# An antibody Fv modelled against dihydrodipicolinate reductase

A tryptophan on a strand of the target, dihydrodipicolinate reductase, lay within reach of both chains of the starting antibody Fv. Around it were a second tryptophan, a helical tyrosine, several aliphatic side chains and a scattering of charged residues.

Target sequence: MKNAFVGGLLAIMSAAPAAAQDYRPVTDKAEFLSLLAGKNLSNRLYAVNLAVSPDGTIAGTGAGWDITGTWSWQDGFFCREMSWGGDPIPYNCQLVEVAGNDMRFTIDQGAGDSASFRLR

Starting Fv: VH: QVQLVQSGAEVKKPGASVKVSCKASGYTFTSNSINWVRQAPGQGLEWMGWIYPKNGDTNYAQKVQGRVTMTADTSTSTAYMDLRSLRSDDTAVYYCARPVIKPSPGNPPVWGQGTTVTVSS VL: DIVMTQTPLSLSVTPGQPASISCKSSQSLKLGDMPMLLYWYLQKPGQPPQLLIYKVSDRYSGVPDRFSGSGSGTDFTLKISRVEAEDVGIYYCMQLFAIPFTFGQGTKVEIK

Predicted starting complex, target first:
């Protein structure tokens, strides 16, 4: 009986993680590029630093290894594939969201796991 | 064949410096970082930092920040770790290492043979 | 810093019996769909560490299939299905994902 009743009606009182940041979707390619202009995607905890270029390339580093890849904008999603130190990261289309200088990418068109990066 | 060959053992007094070399062969030296890991007698492994030879970028563990300089000479495919202001608790075997995200025949993980540094008064 | 906590720190095993080593990280090693860089090493006396398992569960070339890795997020396990004399040494987990890179404390495996 420990979780059955607490999870139901009292779920409103549980943490609202989606409301912790004022993230908004970025579905327009031109807006995406405008937000990126002159900035890289970085995550200090993982030493990831990526340049996403308007020509459809991705270049950067993570954990002391090269990251290379390609991207395109498809139906409002950021779709990319990459190689990390020779290890393929397969093609995936991601929901892009922004909150101030933070950009969040959610795999499987928003249905999957997320990764957040600082625009710098 | 991919190898990392390190310089020989060193005995130092407190306050001195040591510079350990790590010569790489059998792969493109600039393709990935060289990591430095040390192990005090009877203790576990401690990561000290890495250098990315392509552009000279480094990252150092907080414990050695300010006392360590890691460099790479791409013309000789050699990485160096210079540890200054030595203390007795810097006594350790120092390894250079080439970890990989995904090993392959052309991209194997490699550790150097280790360099013993003894700091004693 | 990500703290990697191994248990047990010492393990004495009758030959042919299984062994299991736990490695727990102080924070998740997940970042989107990128691989989890959790690695297992064996260090035999007088030798540098040698790679056994990369990316949580992938065996390095030449590692016997009695070694297996599993886990996700913060909880990872190395299992040896039947310990042999050549498996004696100190086992380390390592995260290669966030600076500073960190090792577990090591698990000494001995034959009794």
């Amino acid at each position: 009986m420990k979780n059955a009743f607490v999870g139901g009606l009292l779920a409103i009182m549980s943490a609202a993680p989606a409301a912790a940041q004022d993230y908004r979707p970025v579905t327009d390619k031109a807006e995406f590029l405008s937000l990126l202009a002159g900035k890289n995607l970085s995550n200090r905890l993982y030493a990831v630093n990526l340049a996403v270029s308007p020509d459809g390339t991705i270049a950067g580093t993570g954990a002391g290894w090269d990251i290379t890849g390609t991207w395109s904008w498809q139906d409002g999603f950021f779709c990319r594939e990459m190689s990390w130190g020779g290890d393929p990261i397969p093609y995936n289309c991601q929901l892009v969201e922004v909150a101030g200088n933070d950009m969040r990418f959610t795999i499987d068109q928003g249905a999957g796991d997320s990764a957040s990066f600082r625009l710098r | 064949q991919v190898q990392l060959v390190q310089s020989g053992a060193e005995v130092k007094k407190p306050g001195a410096s040591v510079k350990v070399s790590c010569k790489a062969s059998g792969y493109t030296f600039t393709s990935n970082s060289i990591n430095w890991v040390r192990q005090a007698p009877g203790q576990g492994l401690e990561w000290m930092g890495w250098i990315y030879p392509k552009n000279g970028d480094t990252n150092y563990a907080q414990k050695v920040q300010g006392r360590v300089t890691m460099t790479a000479d791409t013309s000789t495919s050699t990485a160096y770790m210079d540890l200054r202001s030595l203390r007795s608790d810097d006594t350790a075997v120092y390894y250079c290492a080439r970890p990989v995200i995904k090993p392959s025949p052309g991209n194997p993980p490699v550790w150097g043979q280790g360099t013993t540094v003894t700091v004693s008064s | 810093d990500i703290v990697m906590t191994q248990t047990p720190l010492s393990l004495s095993v009758t030959p042919g019996q299984p062994a299991s080593i736990s490695c727990k990280s102080s924070q998740s090693l997940k970042l989107g769909d990128m691989p989890m860089l959790l690695y297992w090493y064996l260090q035999k006396p007088g030798q540098p560490p040698q790679l056994l398992i990369y990316k949580v569960s992938d065996r390095y070339s030449g590692v016997p299939d009695r070694f297996s890795g599993s886990g996700s997020g913060t909880d990872f396990t190395l299992k040896i299905s039947r310990v042999e004399a050549e498996d004696v040494g100190i086992y380390y987990c390592m995260q290669l994902f966030a600076i500073p890179f960190t090792f577990g404390q090591g698990t000494k495996v001995e034959i009794k």

All structures were computed, and each binding outcome reflected a model's assessment of the variant's interface, not a measurement. Residues were numbered sequentially along each chain rather than by an antibody convention.

At the start, target Trp84 touched heavy-chain Ile101 and light-chain Met34, Pro35 and Leu37. The heavy chain also covered target Trp65, while the light chain covered target Tyr46. Each variant was made from the baseline, meaning the best design up to that point, and compared with it.

## CDR-L1 and CDR-H3 around target Trp84 and Tyr46

Light-chain Met34Phe, in CDR-L1, made the Fv far more likely to bind, by the model, and became the baseline. Methionine had rested against target Trp84 and Ile89; phenylalanine kept both and also reached target Met82. The broad, rigid ring probably filled this hydrophobic patch more completely. Nearby, light-chain Gly32 gained a backbone hydrogen bond to target Ser114 and light-chain Pro35 met target Ile89, suggesting that the whole loop sat more snugly.

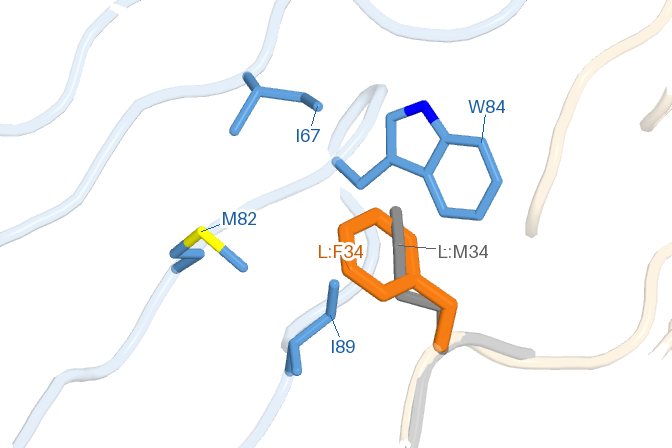
Light-chain Met34Phe beside target Ile67, Met82, Trp84 and Ile89, with the old side chain in gray, the new one in orange and target residues in blue. Here and below, any dashes link polar atoms that lie close in one sampled model; the description keeps to bonds found in a majority of the models.

With light-chain Leu31Gln, in the same loop, predicted binding became less likely, and leucine was retained. Both side chains lay against target Tyr46 and Ala115, but a polar amide may have been a poorer match for these largely nonpolar partners. Contacts with target Trp65 also shifted, with heavy-chain Val100 replacing heavy-chain Pro99 and light-chain Leu96.

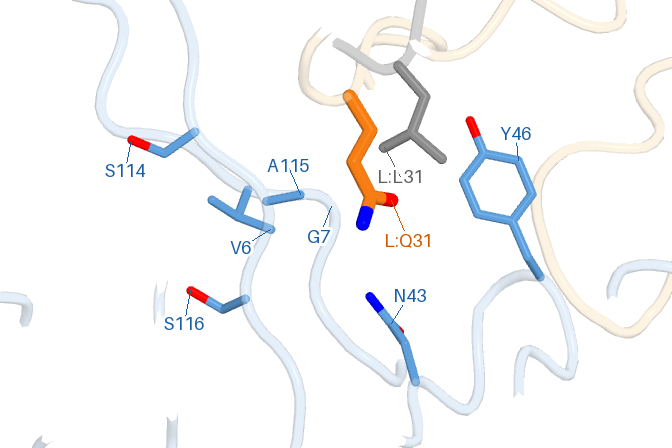
Light-chain Leu31Gln among target Asn43, Tyr46, Ser114 and Ala115.

Heavy-chain Asn107Gln, in CDR-H3, left the modelled likelihood of binding about the same and was not kept. Either amide only grazed target Gly85, so the extra methylene apparently had little to act on.

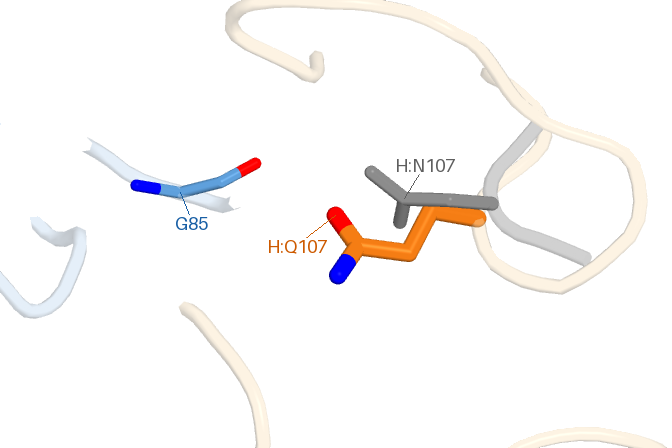
Heavy-chain Asn107Gln near target Gly85.

The light-chain Leu31Arg variant was far less likely to bind, according to the model, and was discarded. Arginine still touched target Tyr46 but lost leucine's contact with target Ala115. A charged group is costly to remove from water, and together with the glutamine result this suggested a preference for a hydrophobic side chain here.

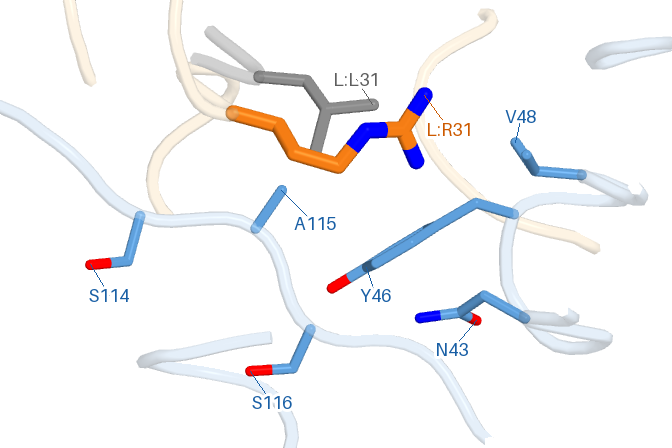
Light-chain Leu31Arg with target Asn43, Tyr46, Val48 and Ala115.

## The CDR3 loops and the target tryptophans

Heavy-chain Pro99Phe in CDR-H3 and light-chain Phe97Leu in CDR-L3 together lowered the predicted likelihood of binding, so the baseline stood. The new heavy-chain phenylalanine preserved proline's packing and backbone hydrogen bond with target Trp65. The light-chain leucine held target Tyr46 but no longer reached target Trp84. Either that lost contact or the removal of proline's backbone restraint could have mattered; the two edits were not separated.

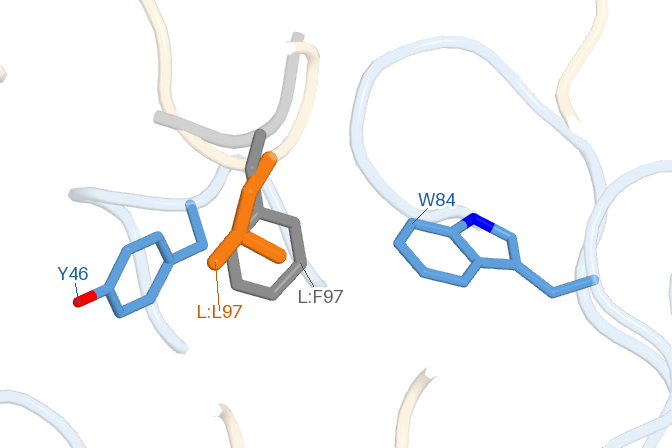
Light-chain Phe97Leu beside target Tyr46 and Trp84.

After heavy-chain Ile101Leu, in CDR-H3, the model found binding about as likely as before, and isoleucine stayed. Both isomers contacted target Trp65, Trp84 and Asp87, suggesting that the branch point mattered little. Elsewhere, a salt bridge formed between heavy-chain Lys102 and target Asp87, while one between light-chain Lys30 and target Asp113 disappeared.

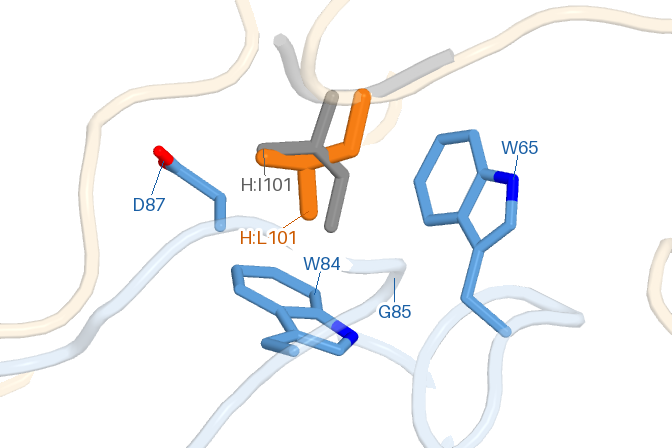
Heavy-chain Ile101Leu among target Trp65, Trp84, Gly85 and Asp87.

## CDR-L1 at target Arg80

Light-chain Asp33Thr left the design far less likely to bind in the prediction and was rejected. Aspartate had formed a salt bridge with target Arg80 and leaned on target Ile107. Threonine offered only a hydrogen bond to the arginine, and the neighboring backbone bond from light-chain Gly32 to target Ser114 was lost. The charge pair may therefore have helped hold the loop in place.

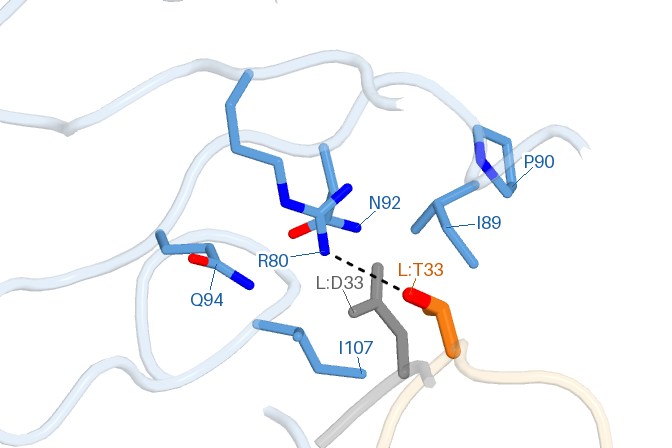
Light-chain Asp33Thr with target Arg80, Asn92, Gln94 and Ile107.

A variant combining light-chain Asp33Asn and Pro35Met was computed to be far less likely to bind, and neither edit was carried forward. Asparagine kept the contact with target Ile107, but the salt bridge to target Arg80 became a hydrogen bond, and light-chain Gly32 again lost its bond to target Ser114. Methionine added target Asp87 to proline's contacts with target Trp84 and Ile89. Loss of the negative charge was a plausible cause shared with the threonine variant, although replacing the proline may have contributed.

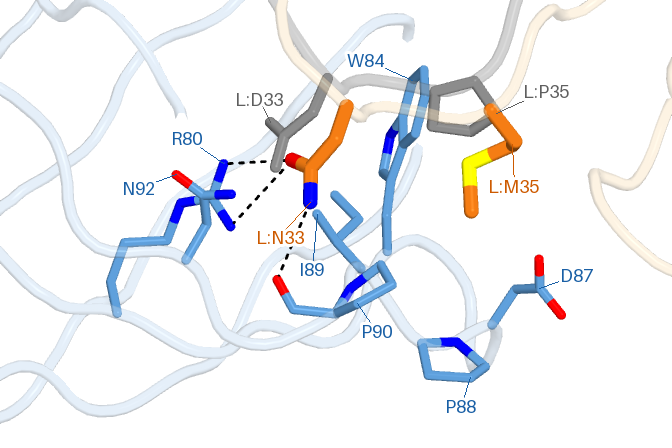
Light-chain Asp33Asn and Pro35Met near target Arg80, Trp84, Asp87 and Ile89.

## The surfaces around target Trp65 and Tyr46

Heavy-chain Asn32His, in CDR-H1, made no appreciable difference to the predicted chance of binding and was set aside. Asparagine had packed against target Trp65, whereas histidine only brushed it, implying that this particular contact contributed little.

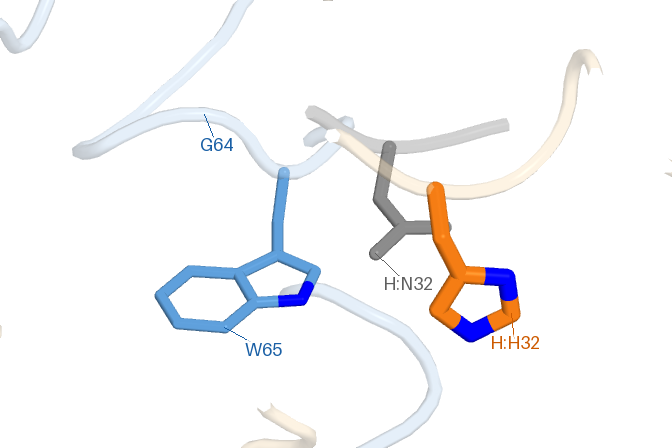
Heavy-chain Asn32His beside target Gly64 and Trp65.

Light-chain Phe97Met, in CDR-L3, was more likely to bind, by the model, and became the baseline. Methionine touched target Tyr46 and Trp84, just as phenylalanine had, while light-chain Lys30 lost its salt bridge to target Asp113. A flexible side chain might have fitted more easily between the rings, but the contacts did not explain the gain.

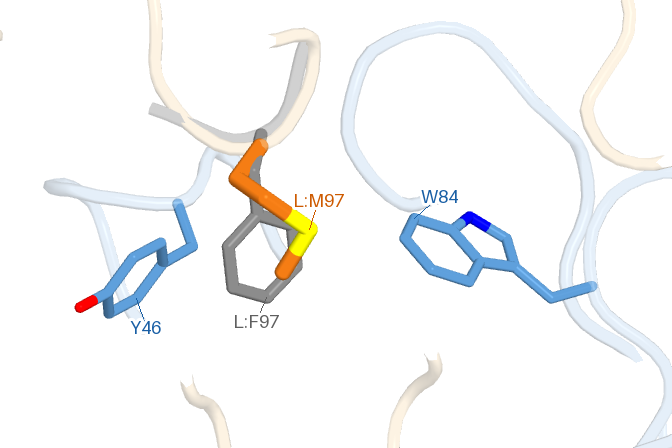
Light-chain Phe97Met with target Tyr46 and Trp84.

Pairing heavy-chain Tyr52Arg in CDR-H2 with light-chain Leu31Phe in CDR-L1 raised the modelled likelihood of binding, and both entered the baseline. Where tyrosine had hydrogen-bonded to target Asp66, arginine formed a salt bridge, and it also lay against target Gly64 and hydrogen-bonded to its backbone. Phenylalanine retained leucine's contacts with target Tyr46 and Ala115 and extended to target Asn43 and Phe117. Charge pairing and wider hydrophobic coverage were both reasonable explanations, and neither edit could be credited alone.

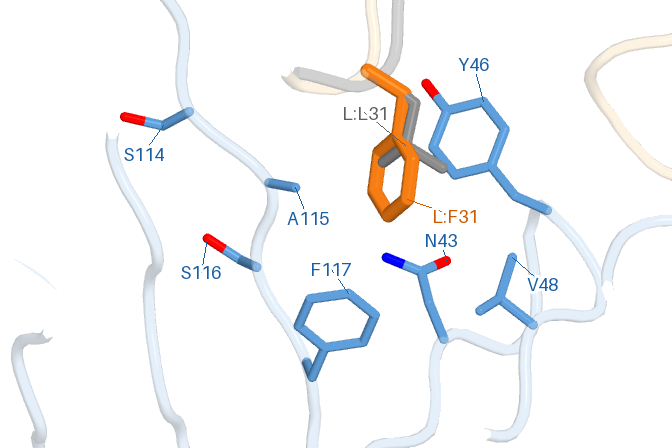
Light-chain Leu31Phe among target Asn43, Tyr46, Ala115 and Phe117.

The model judged light-chain Met97Val about as likely to bind as the baseline, which kept its methionine. The shorter valine reached target Tyr46 but not target Trp84, and light-chain Leu96 lost contact with target Trp65. Spanning the tyrosine and tryptophan from this position thus seemed dispensable, at least in this background.

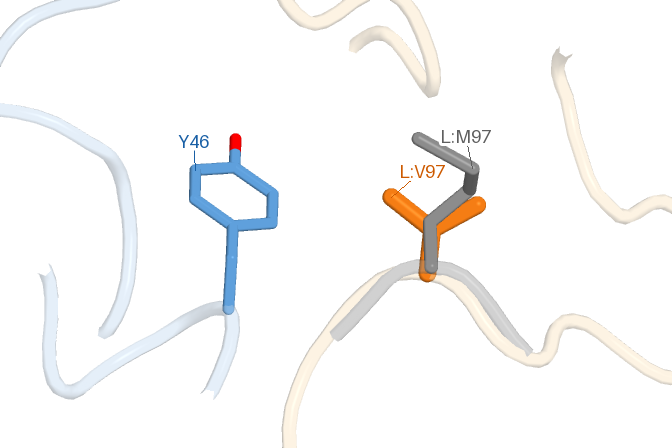
Light-chain Met97Val near target Tyr46, with the old binder laid onto the new pose.

With heavy-chain Pro99Leu, the computed chance of binding was essentially unchanged, and proline remained. Leucine made only glancing contact with target Trp65, against which proline had packed. Small shifts elsewhere may have offset one another: target Leu45, for example, lost light-chain Ala98 as a partner but gained light-chain Gln27.

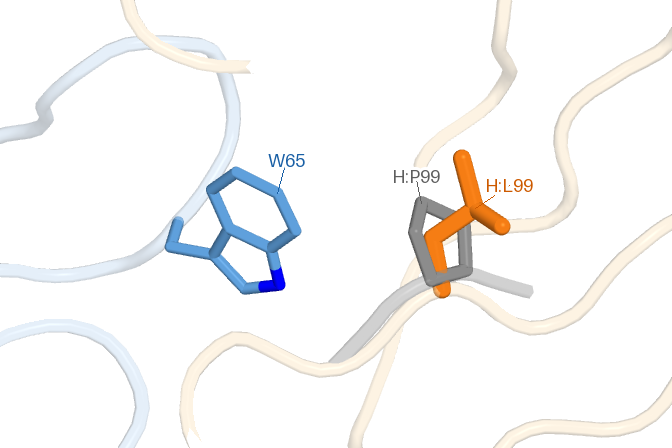
Heavy-chain Pro99Leu beside target Trp65.

The reversion heavy-chain Arg52Tyr, together with light-chain Ala98Val in CDR-L3, left predicted binding about equally likely and was not adopted. Tyrosine gave up arginine's salt bridge and its contacts with target Gly64, instead hydrogen-bonding to target Asp66 and resting against it and target Thr61. Valine, like alanine, touched target Leu45 and Tyr46. The result hinted that light-chain Phe31 had supplied much of the earlier paired gain, but valine could have masked a cost of removing the arginine.

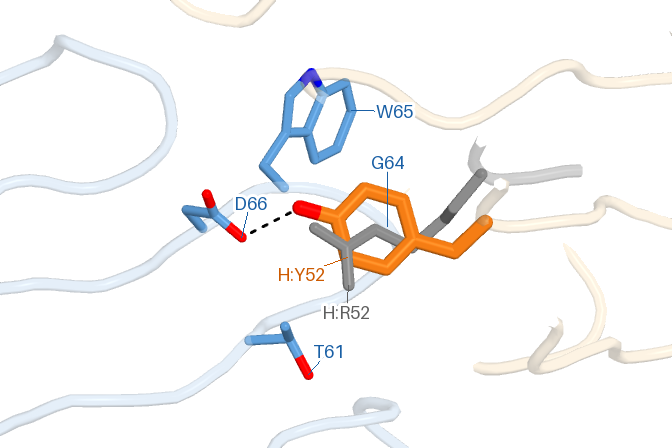
Heavy-chain Arg52Tyr with target Thr61, Gly64, Trp65 and Asp66.

## The interface as a whole

The best design carried light-chain Leu31Phe, Met34Phe and Phe97Met with heavy-chain Tyr52Arg. By the model, it was far more likely to bind than the starting Fv, and its interface was predicted with confidence.

Final Fv: VH: QVQLVQSGAEVKKPGASVKVSCKASGYTFTSNSINWVRQAPGQGLEWMGWIRPKNGDTNYAQKVQGRVTMTADTSTSTAYMDLRSLRSDDTAVYYCARPVIKPSPGNPPVWGQGTTVTVSS VL: DIVMTQTPLSLSVTPGQPASISCKSSQSLKFGDFPMLLYWYLQKPGQPPQLLIYKVSDRYSGVPDRFSGSGSGTDFTLKISRVEAEDVGIYYCMQLMAIPFTFGQGTKVEIK

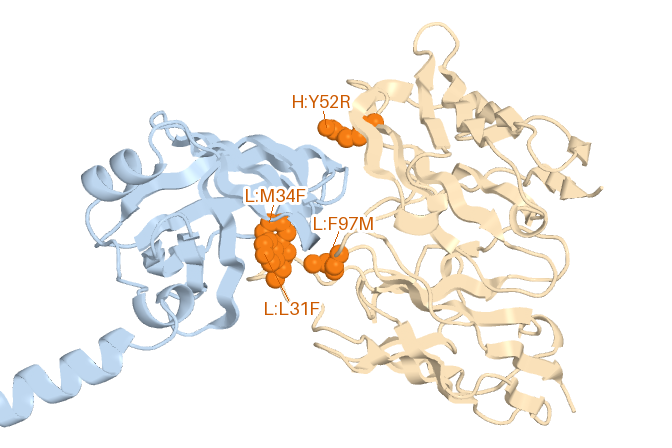
The final complex, with the target in pale blue, the binder in pale orange and the side chains that differ from the start as orange spheres.

The predictions favored a binder anchored through CDR-L1. That meant phenylalanine at light-chain position 34 against target Met82, Trp84 and Ile89, aspartate at light-chain position 33 facing target Arg80, and a large hydrophobic side chain at light-chain position 31 over target Tyr46 and Ala115. At light-chain position 97 they preferred methionine to phenylalanine, with valine doing about as well as methionine.

The heavy chain appeared more tolerant, accepting isoleucine or leucine at position 101 against the two target tryptophans and, apparently, arginine or tyrosine at position 52 opposite target Asp66. What the predictions most clearly disfavored was a polar or positively charged side chain at light-chain position 31, or a neutral replacement for the aspartate at light-chain position 33.